User: A phenylalanine on a strand is the only aromatic residue in this site on ferrous iron transport protein A, from Pseudomonadota. How does an 80-residue minibinder sit against it?

Target: MTSTRPSTTHRTTLADLPKGARATILGMPESASQMITQHMHRLAELGFLPGEVVRVVALGIPTGDPIAVRLGRATFALRRFEAALIEVEMPPRHGRTS

Starting binder: DALLREIRLAVGAAPDPSAESAYDVVWVLSVIAKENAGRLTPAHRELLRREADRGFEIAKNYLPQVRDYYRDVLRIIAQQ

Co-folded model of the target and the binder:
Amino acid sequence: MTSTRPSTTHRTTLADLPKGARATILGMPESASQMITQHMHRLAELGFLPGEVVRVVALGIPTGDPIAVRLGRATFALRRFEAALIEVEMPPRHGRTS
Amino acid sequence: DALLREIRLAVGAAPDPSAESAYDVVWVLSVIAKENAGRLTPAHRELLRREADRGFEIAKNYLPQVRDYYRDVLRIIAQQ
Repeated sequence: MTSTRPSTTHRTTLADLPKGARATILGMPESASQMITQHMHRLAELGFLPGEVVRVVALGIPTGDPIAVRLGRATFALRRFEAALIEVEMPPRHGRTS
Repeated sequence: DALLREIRLAVGAAPDPSAESAYDVVWVLSVIAKENAGRLTPAHRELLRREADRGFEIAKNYLPQVRDYYRDVLRIIAQQ
């Protein structure tokens, strides 16, 4: 069993990030739904674009909805279904020292 | 002014004029106010007040928690 591997980035959605987490946006999926596509288009217009860094500032009580996210110098409220459209890559939780 | 722009962007990001979106706006305004308490200028306070009033009017019957968030904005902008 050769299970020792370096830490890697973790891919998830913005909806799954805990308060305080930082991540880099990878993009949003294709969708046949016109409604979902309109939401994604609006999110892109707000600046949720590949390569941008986002941080979760606050989670709404009690369900974690809405989510306050910081994107550059802007702060937005997103609903969980919108945040779930945004694929992100988290940095490694820990680095292995060389 | 970066904070005025931040407030305007948060309000303008609302996807529709519904009570649910207005609730989200009032909530995020409370977050912005808390994050920047102690450095709000009169212009920041005026914009926060105006937008929180507007959002609360739309959302006040949507969920009761919106009243707590609205009160948070009012409290923070009154503090100097």

Model: The structures and binding effects here are all computed predictions, not experimental findings. In binder helix 1, L9 and A13 rest against that phenylalanine, target F76, while E6 reaches target R70 and T75. In helix 2, W27 lies across target A58 to G60 and P66 to A68, and D24 pairs with target R79. Each step is compared with the reference, the best design so far.

User: Does E20->Y/D24->Q damage binding?

Model: It does; predicted binding suffers. In helix 2, Y20 adds a hydrogen bond to target D65, while Q24 trades the salt bridge with target R79 for a hydrogen bond. Losing the charge pair may outweigh the gain, though neither substitution is isolated.

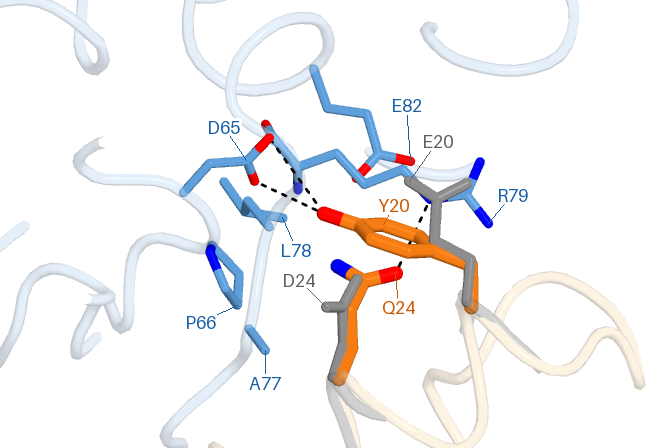
E20->Y/D24->Q near target D65, P66 and R79, with old side chains gray, new ones orange and target residues blue. In every panel, a dashed line is a polar contact in that particular model; only those that persist from model to model count as bonds in the text.

User: Is S21->W an upgrade or a downgrade?

Model: A large predicted downgrade. Binder S21, in helix 2, has no steady target contact, yet with tryptophan the binder cannot be placed reliably. There may be too little room for the ring near target R79.

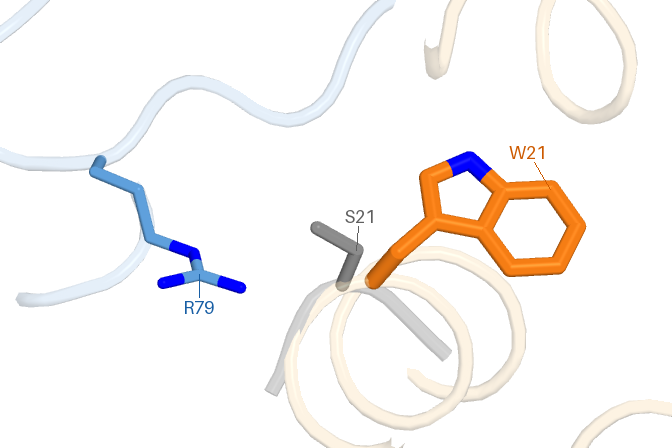
S21->W beside target R79.

User: Does A10->E/E35->R hurt binding?

Model: Yes, it is predicted to hurt badly. Binder A10 grazes target T75 and F76, and binder E35 rests on target V57. The variant has no dependable docking arrangement. A charge crowded against the phenylalanine, or an arginine near target R55, could be responsible.

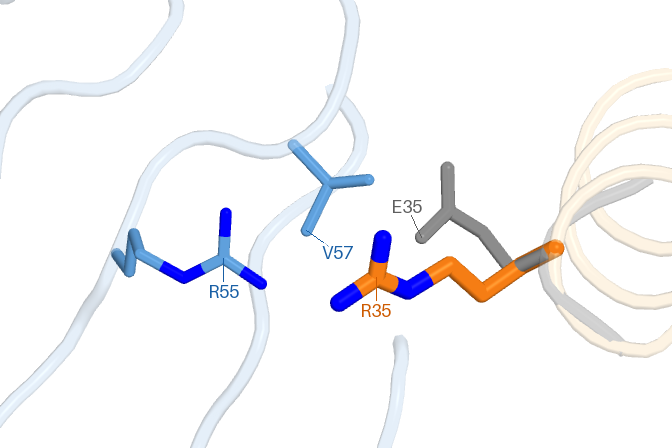
E35->R near target R55 and V57, with the variant overlaid on the earlier pose.

User: True or false: A14->D binds less tightly than the reference.

Model: True, far less tightly in the prediction. The backbone of binder loop residue A14 hydrogen-bonds to target R42. Aspartate might seem a natural partner for arginine, but the binding mode becomes uncertain, perhaps because the loop is disturbed.

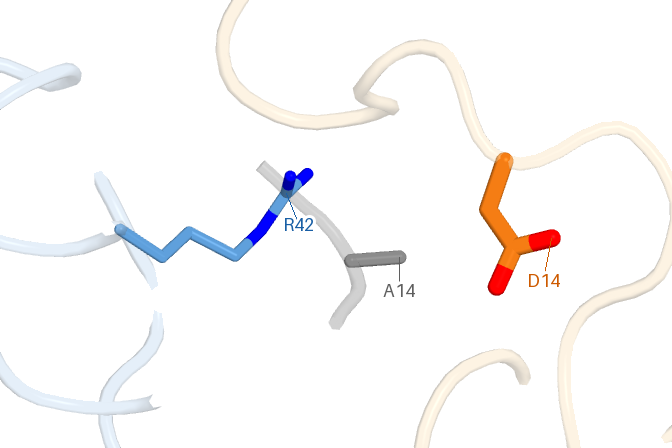
A14->D beside target R42, overlaid on the earlier pose.

User: Would A2->P leave binding unaffected?

Model: No, predicted binding rises, and this becomes the reference. Both residues only brush target R73, and binder E6 stops touching target A74, so the contacts don't explain the gain. Proline often suits the first turn of a helix, which may apply here.

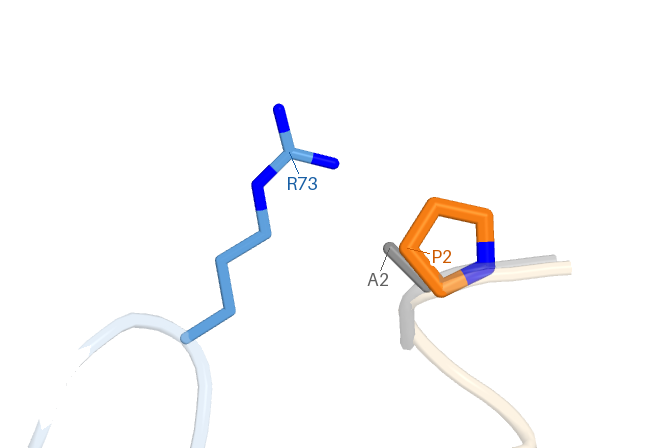
A2->P beside target R73.

User: Is the E6->L variant a weaker or stronger partner?

Model: Much weaker, as modelled. Binder E6 lies against target T75 and hydrogen-bonds to it, whereas leucine leaves the binder without a convincing placement. Its side chain cannot hydrogen-bond, suggesting that hydrophobic contact alone is insufficient here.

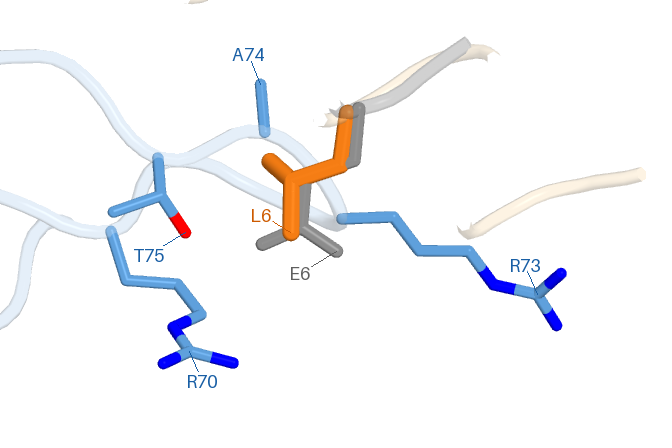
E6->L near target R70 and T75, overlaid on the earlier pose.

User: Assess whether W27->L damages binding.

Model: It does; computed binding suffers greatly. Of the broad patch under binder W27, leucine retains only target P66. New contacts elsewhere, including binder Y23 with target P66, don't compensate. Small target residues such as G60 and A68 probably form a surface that a flat ring covers better.

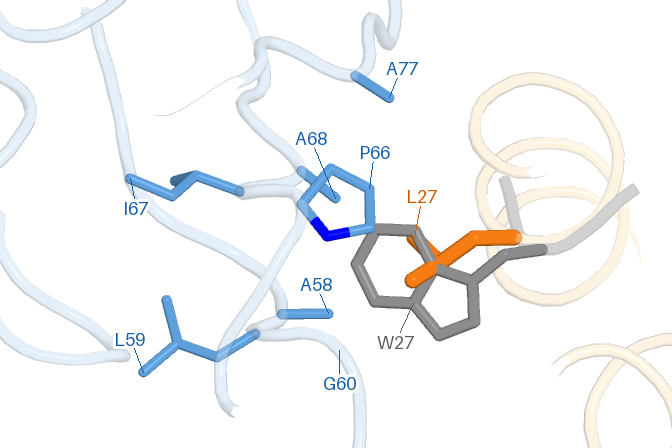
W27->L against target A58 to G60, P66 to A68 and A77.

User: Is E6->K/Y23->R an upgrade or a downgrade?

Model: A steep downgrade, by prediction. Binder K6 loses the hydrogen bond to target T75 and brings positive charge near target R70. Binder R23 loses the tyrosine's faint contact with target P66 and R79. Repulsion at position 6 is plausible, but either substitution could contribute.

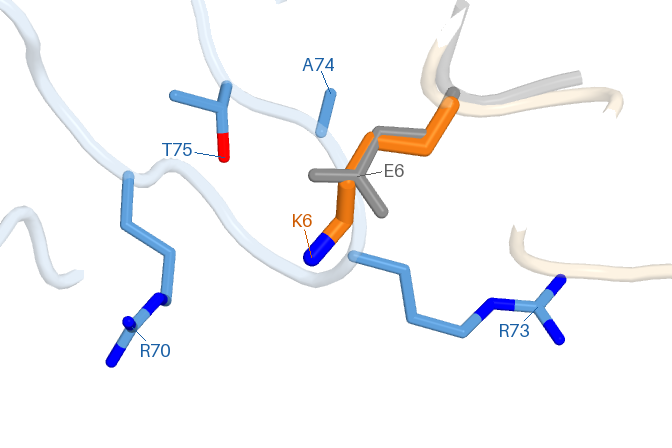
E6->K near target R70, R73 and T75.

User: Does E20->R hurt binding?

Model: No, it is predicted to help, and R20 joins P2 in the reference. Binder E20 forms a salt bridge with target R79. Arginine bridges to target D65 instead, still lying against R79 despite their like charges, and binder S21 gains a hydrogen bond to R79. With binder D24 already pairing with R79, engaging the target's acid may be more useful.

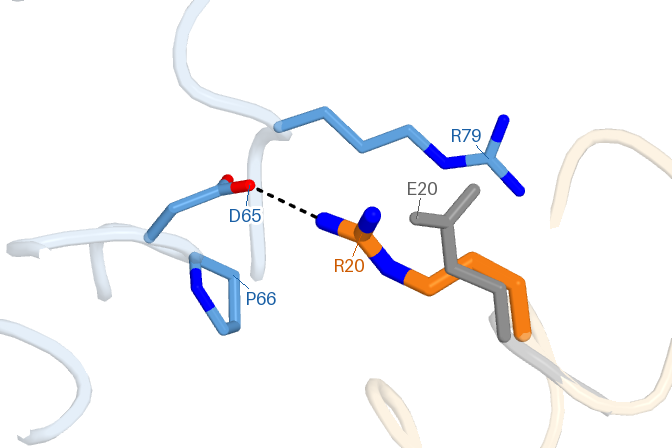
E20->R near target D65, P66 and R79.

User: True or false: D24->F binds less tightly than the reference.

Model: True, expected binding is far weaker. Binder D24 touches target P66 and pairs with target R79, while the variant finds no reliable fit. Phenylalanine removes the charge and adds bulk, and both may matter.

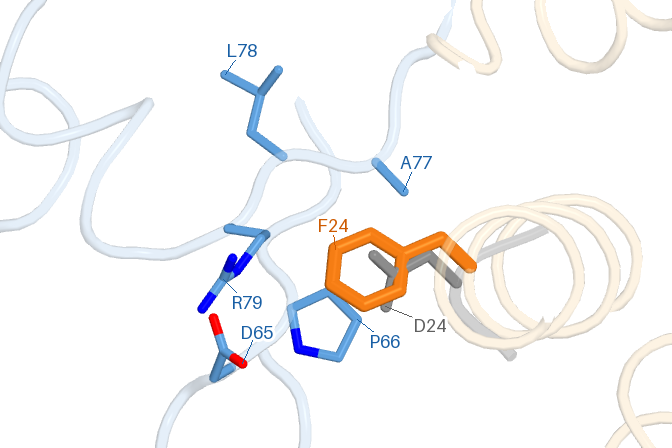
D24->F near target P66, A77 and R79.

User: Would A14->S/Y69->F leave binding unaffected?

Model: Yes, essentially unaffected in the prediction, so neither substitution is kept. Binder A14 now only skims target R42, as does serine. In binder helix 4, Y69 has a marginal contact with target I61 that phenylalanine drops. Little changes at the interface.

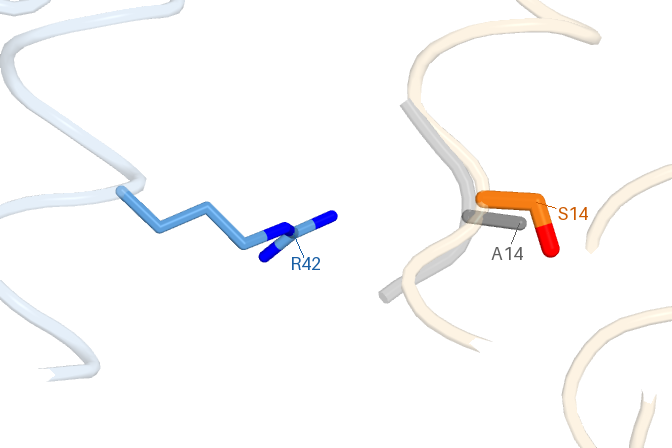
A14->S beside target R42.

User: Is the R20->L variant a weaker or stronger partner?

Model: Weaker, the prediction suggests. Leucine still leans on target R79, but the salt bridge to target D65 disappears, along with binder S21's hydrogen bond to R79. This supports the idea that arginine offers more than packing.

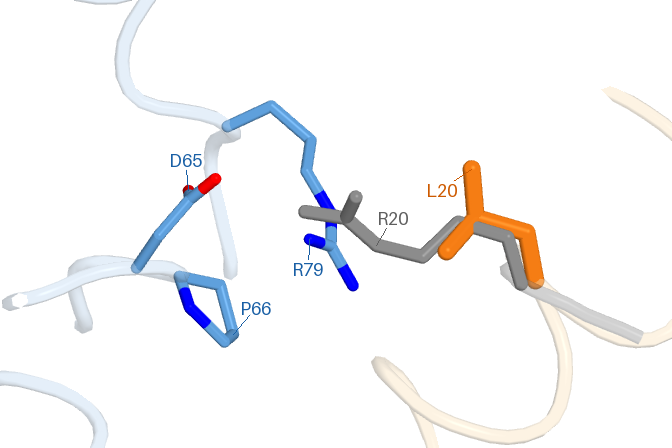
R20->L near target D65, P66 and R79.

User: Assess whether P15->A/S21->R damages binding.

Model: It does; modelled binding falls sharply. Binder loop residue P15 rests on target R42, and binder S21 hydrogen-bonds to target R79. How the variant docks is unclear. Alanine may loosen the loop, or arginine may crowd and repel R79.

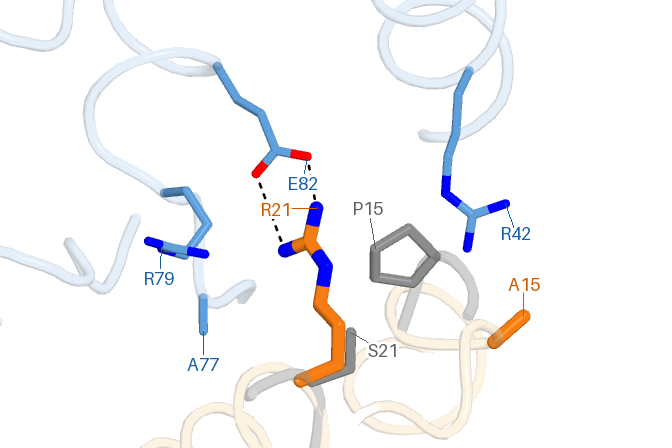
P15->A/S21->R near target R42, R79 and E82, overlaid on the earlier pose.

User: Is S21->E an upgrade or a downgrade?

Model: A major predicted downgrade. Glutamate could in principle turn serine's hydrogen bond with target R79 into a salt bridge, but no trustworthy complex emerges. Together with the tryptophan result, this suggests that small size matters at binder position 21.

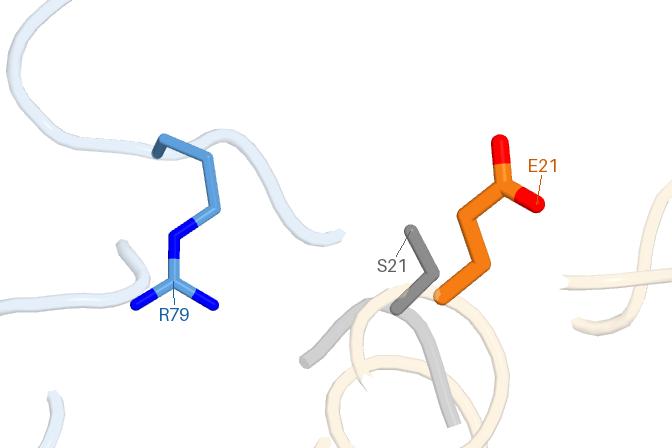
S21->E beside target R79, overlaid on the earlier pose.

User: Does L4->A/W27->F hurt binding?

Model: No, predicted binding improves, and both substitutions enter the reference. Binder F27 covers the same target patch as tryptophan, except A77. Binder V28 gains contact with target T75 and F76, and binder Q65 gains a hydrogen bond to the backbone of target I61. The smaller ring may let the binder settle closer. Position 4, in helix 1, has no steady target contact before or after, but an indirect contribution can't be excluded.

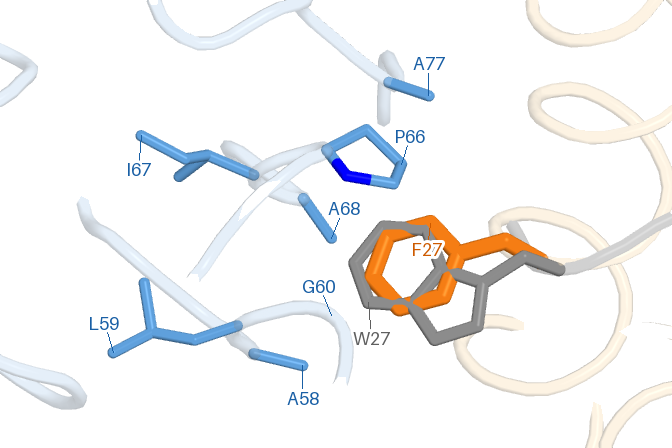
W27->F against target A58 to G60, P66 to A68 and A77.

User: True or false: V28->Y binds less tightly than the reference.

Model: True, and by a wide computed margin. Binder V28, in helix 2, nestles against target T75, F76 and A77. With tyrosine the binder has no well-defined placement, probably because the ring is too large to fit between helix and strand.

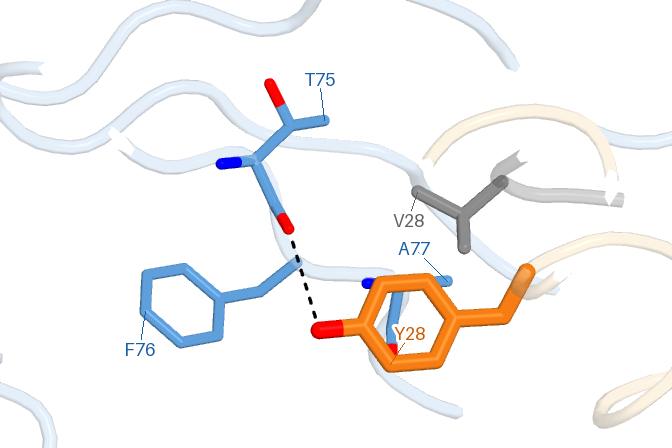
V28->Y near target T75, F76 and A77.

User: Which design comes out best overall?

Model: The one carrying A2->P/L4->A/E20->R/W27->F. It is predicted to bind far better than the starting design, and its interface is modelled with confidence.

Final binder: DPLAREIRLAVGAAPDPSARSAYDVVFVLSVIAKENAGRLTPAHRELLRREADRGFEIAKNYLPQVRDYYRDVLRIIAQQ

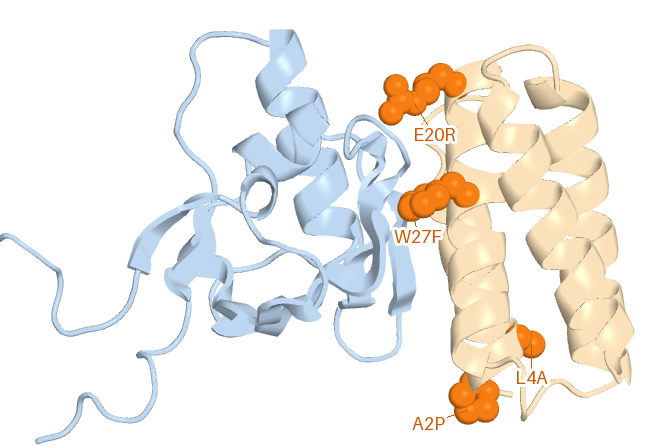
The final complex, with the target pale blue, the binder pale orange and side chains that differ from the start as orange spheres.

User: What does this target want from a binder?

Model: The predictions favor a hydrophobic center on binder helix 2: an aromatic ring at 27 over target A58 to G60 and P66 to A68, and a compact valine at 28 against target T75 to A77. Phenylalanine is the ring in the best design, though it is tested only alongside alanine at 4. Binder A13, V31 and I32 extend the packing.

Around that center, they favor matched polar side chains on the binder: glutamate at 6 for target R70 and T75, arginine at 20 for target D65, and serine at 21 and aspartate at 24 for target R79. Proline at 2 also helps, for reasons the contacts leave open.

They disfavor leucine at 27, larger side chains at 21 or 28, aspartate at 14, and removing the acids at 6 or 24. An opposite charge nearby on the target is no guarantee of a predicted gain, probably because the side chain must also fit.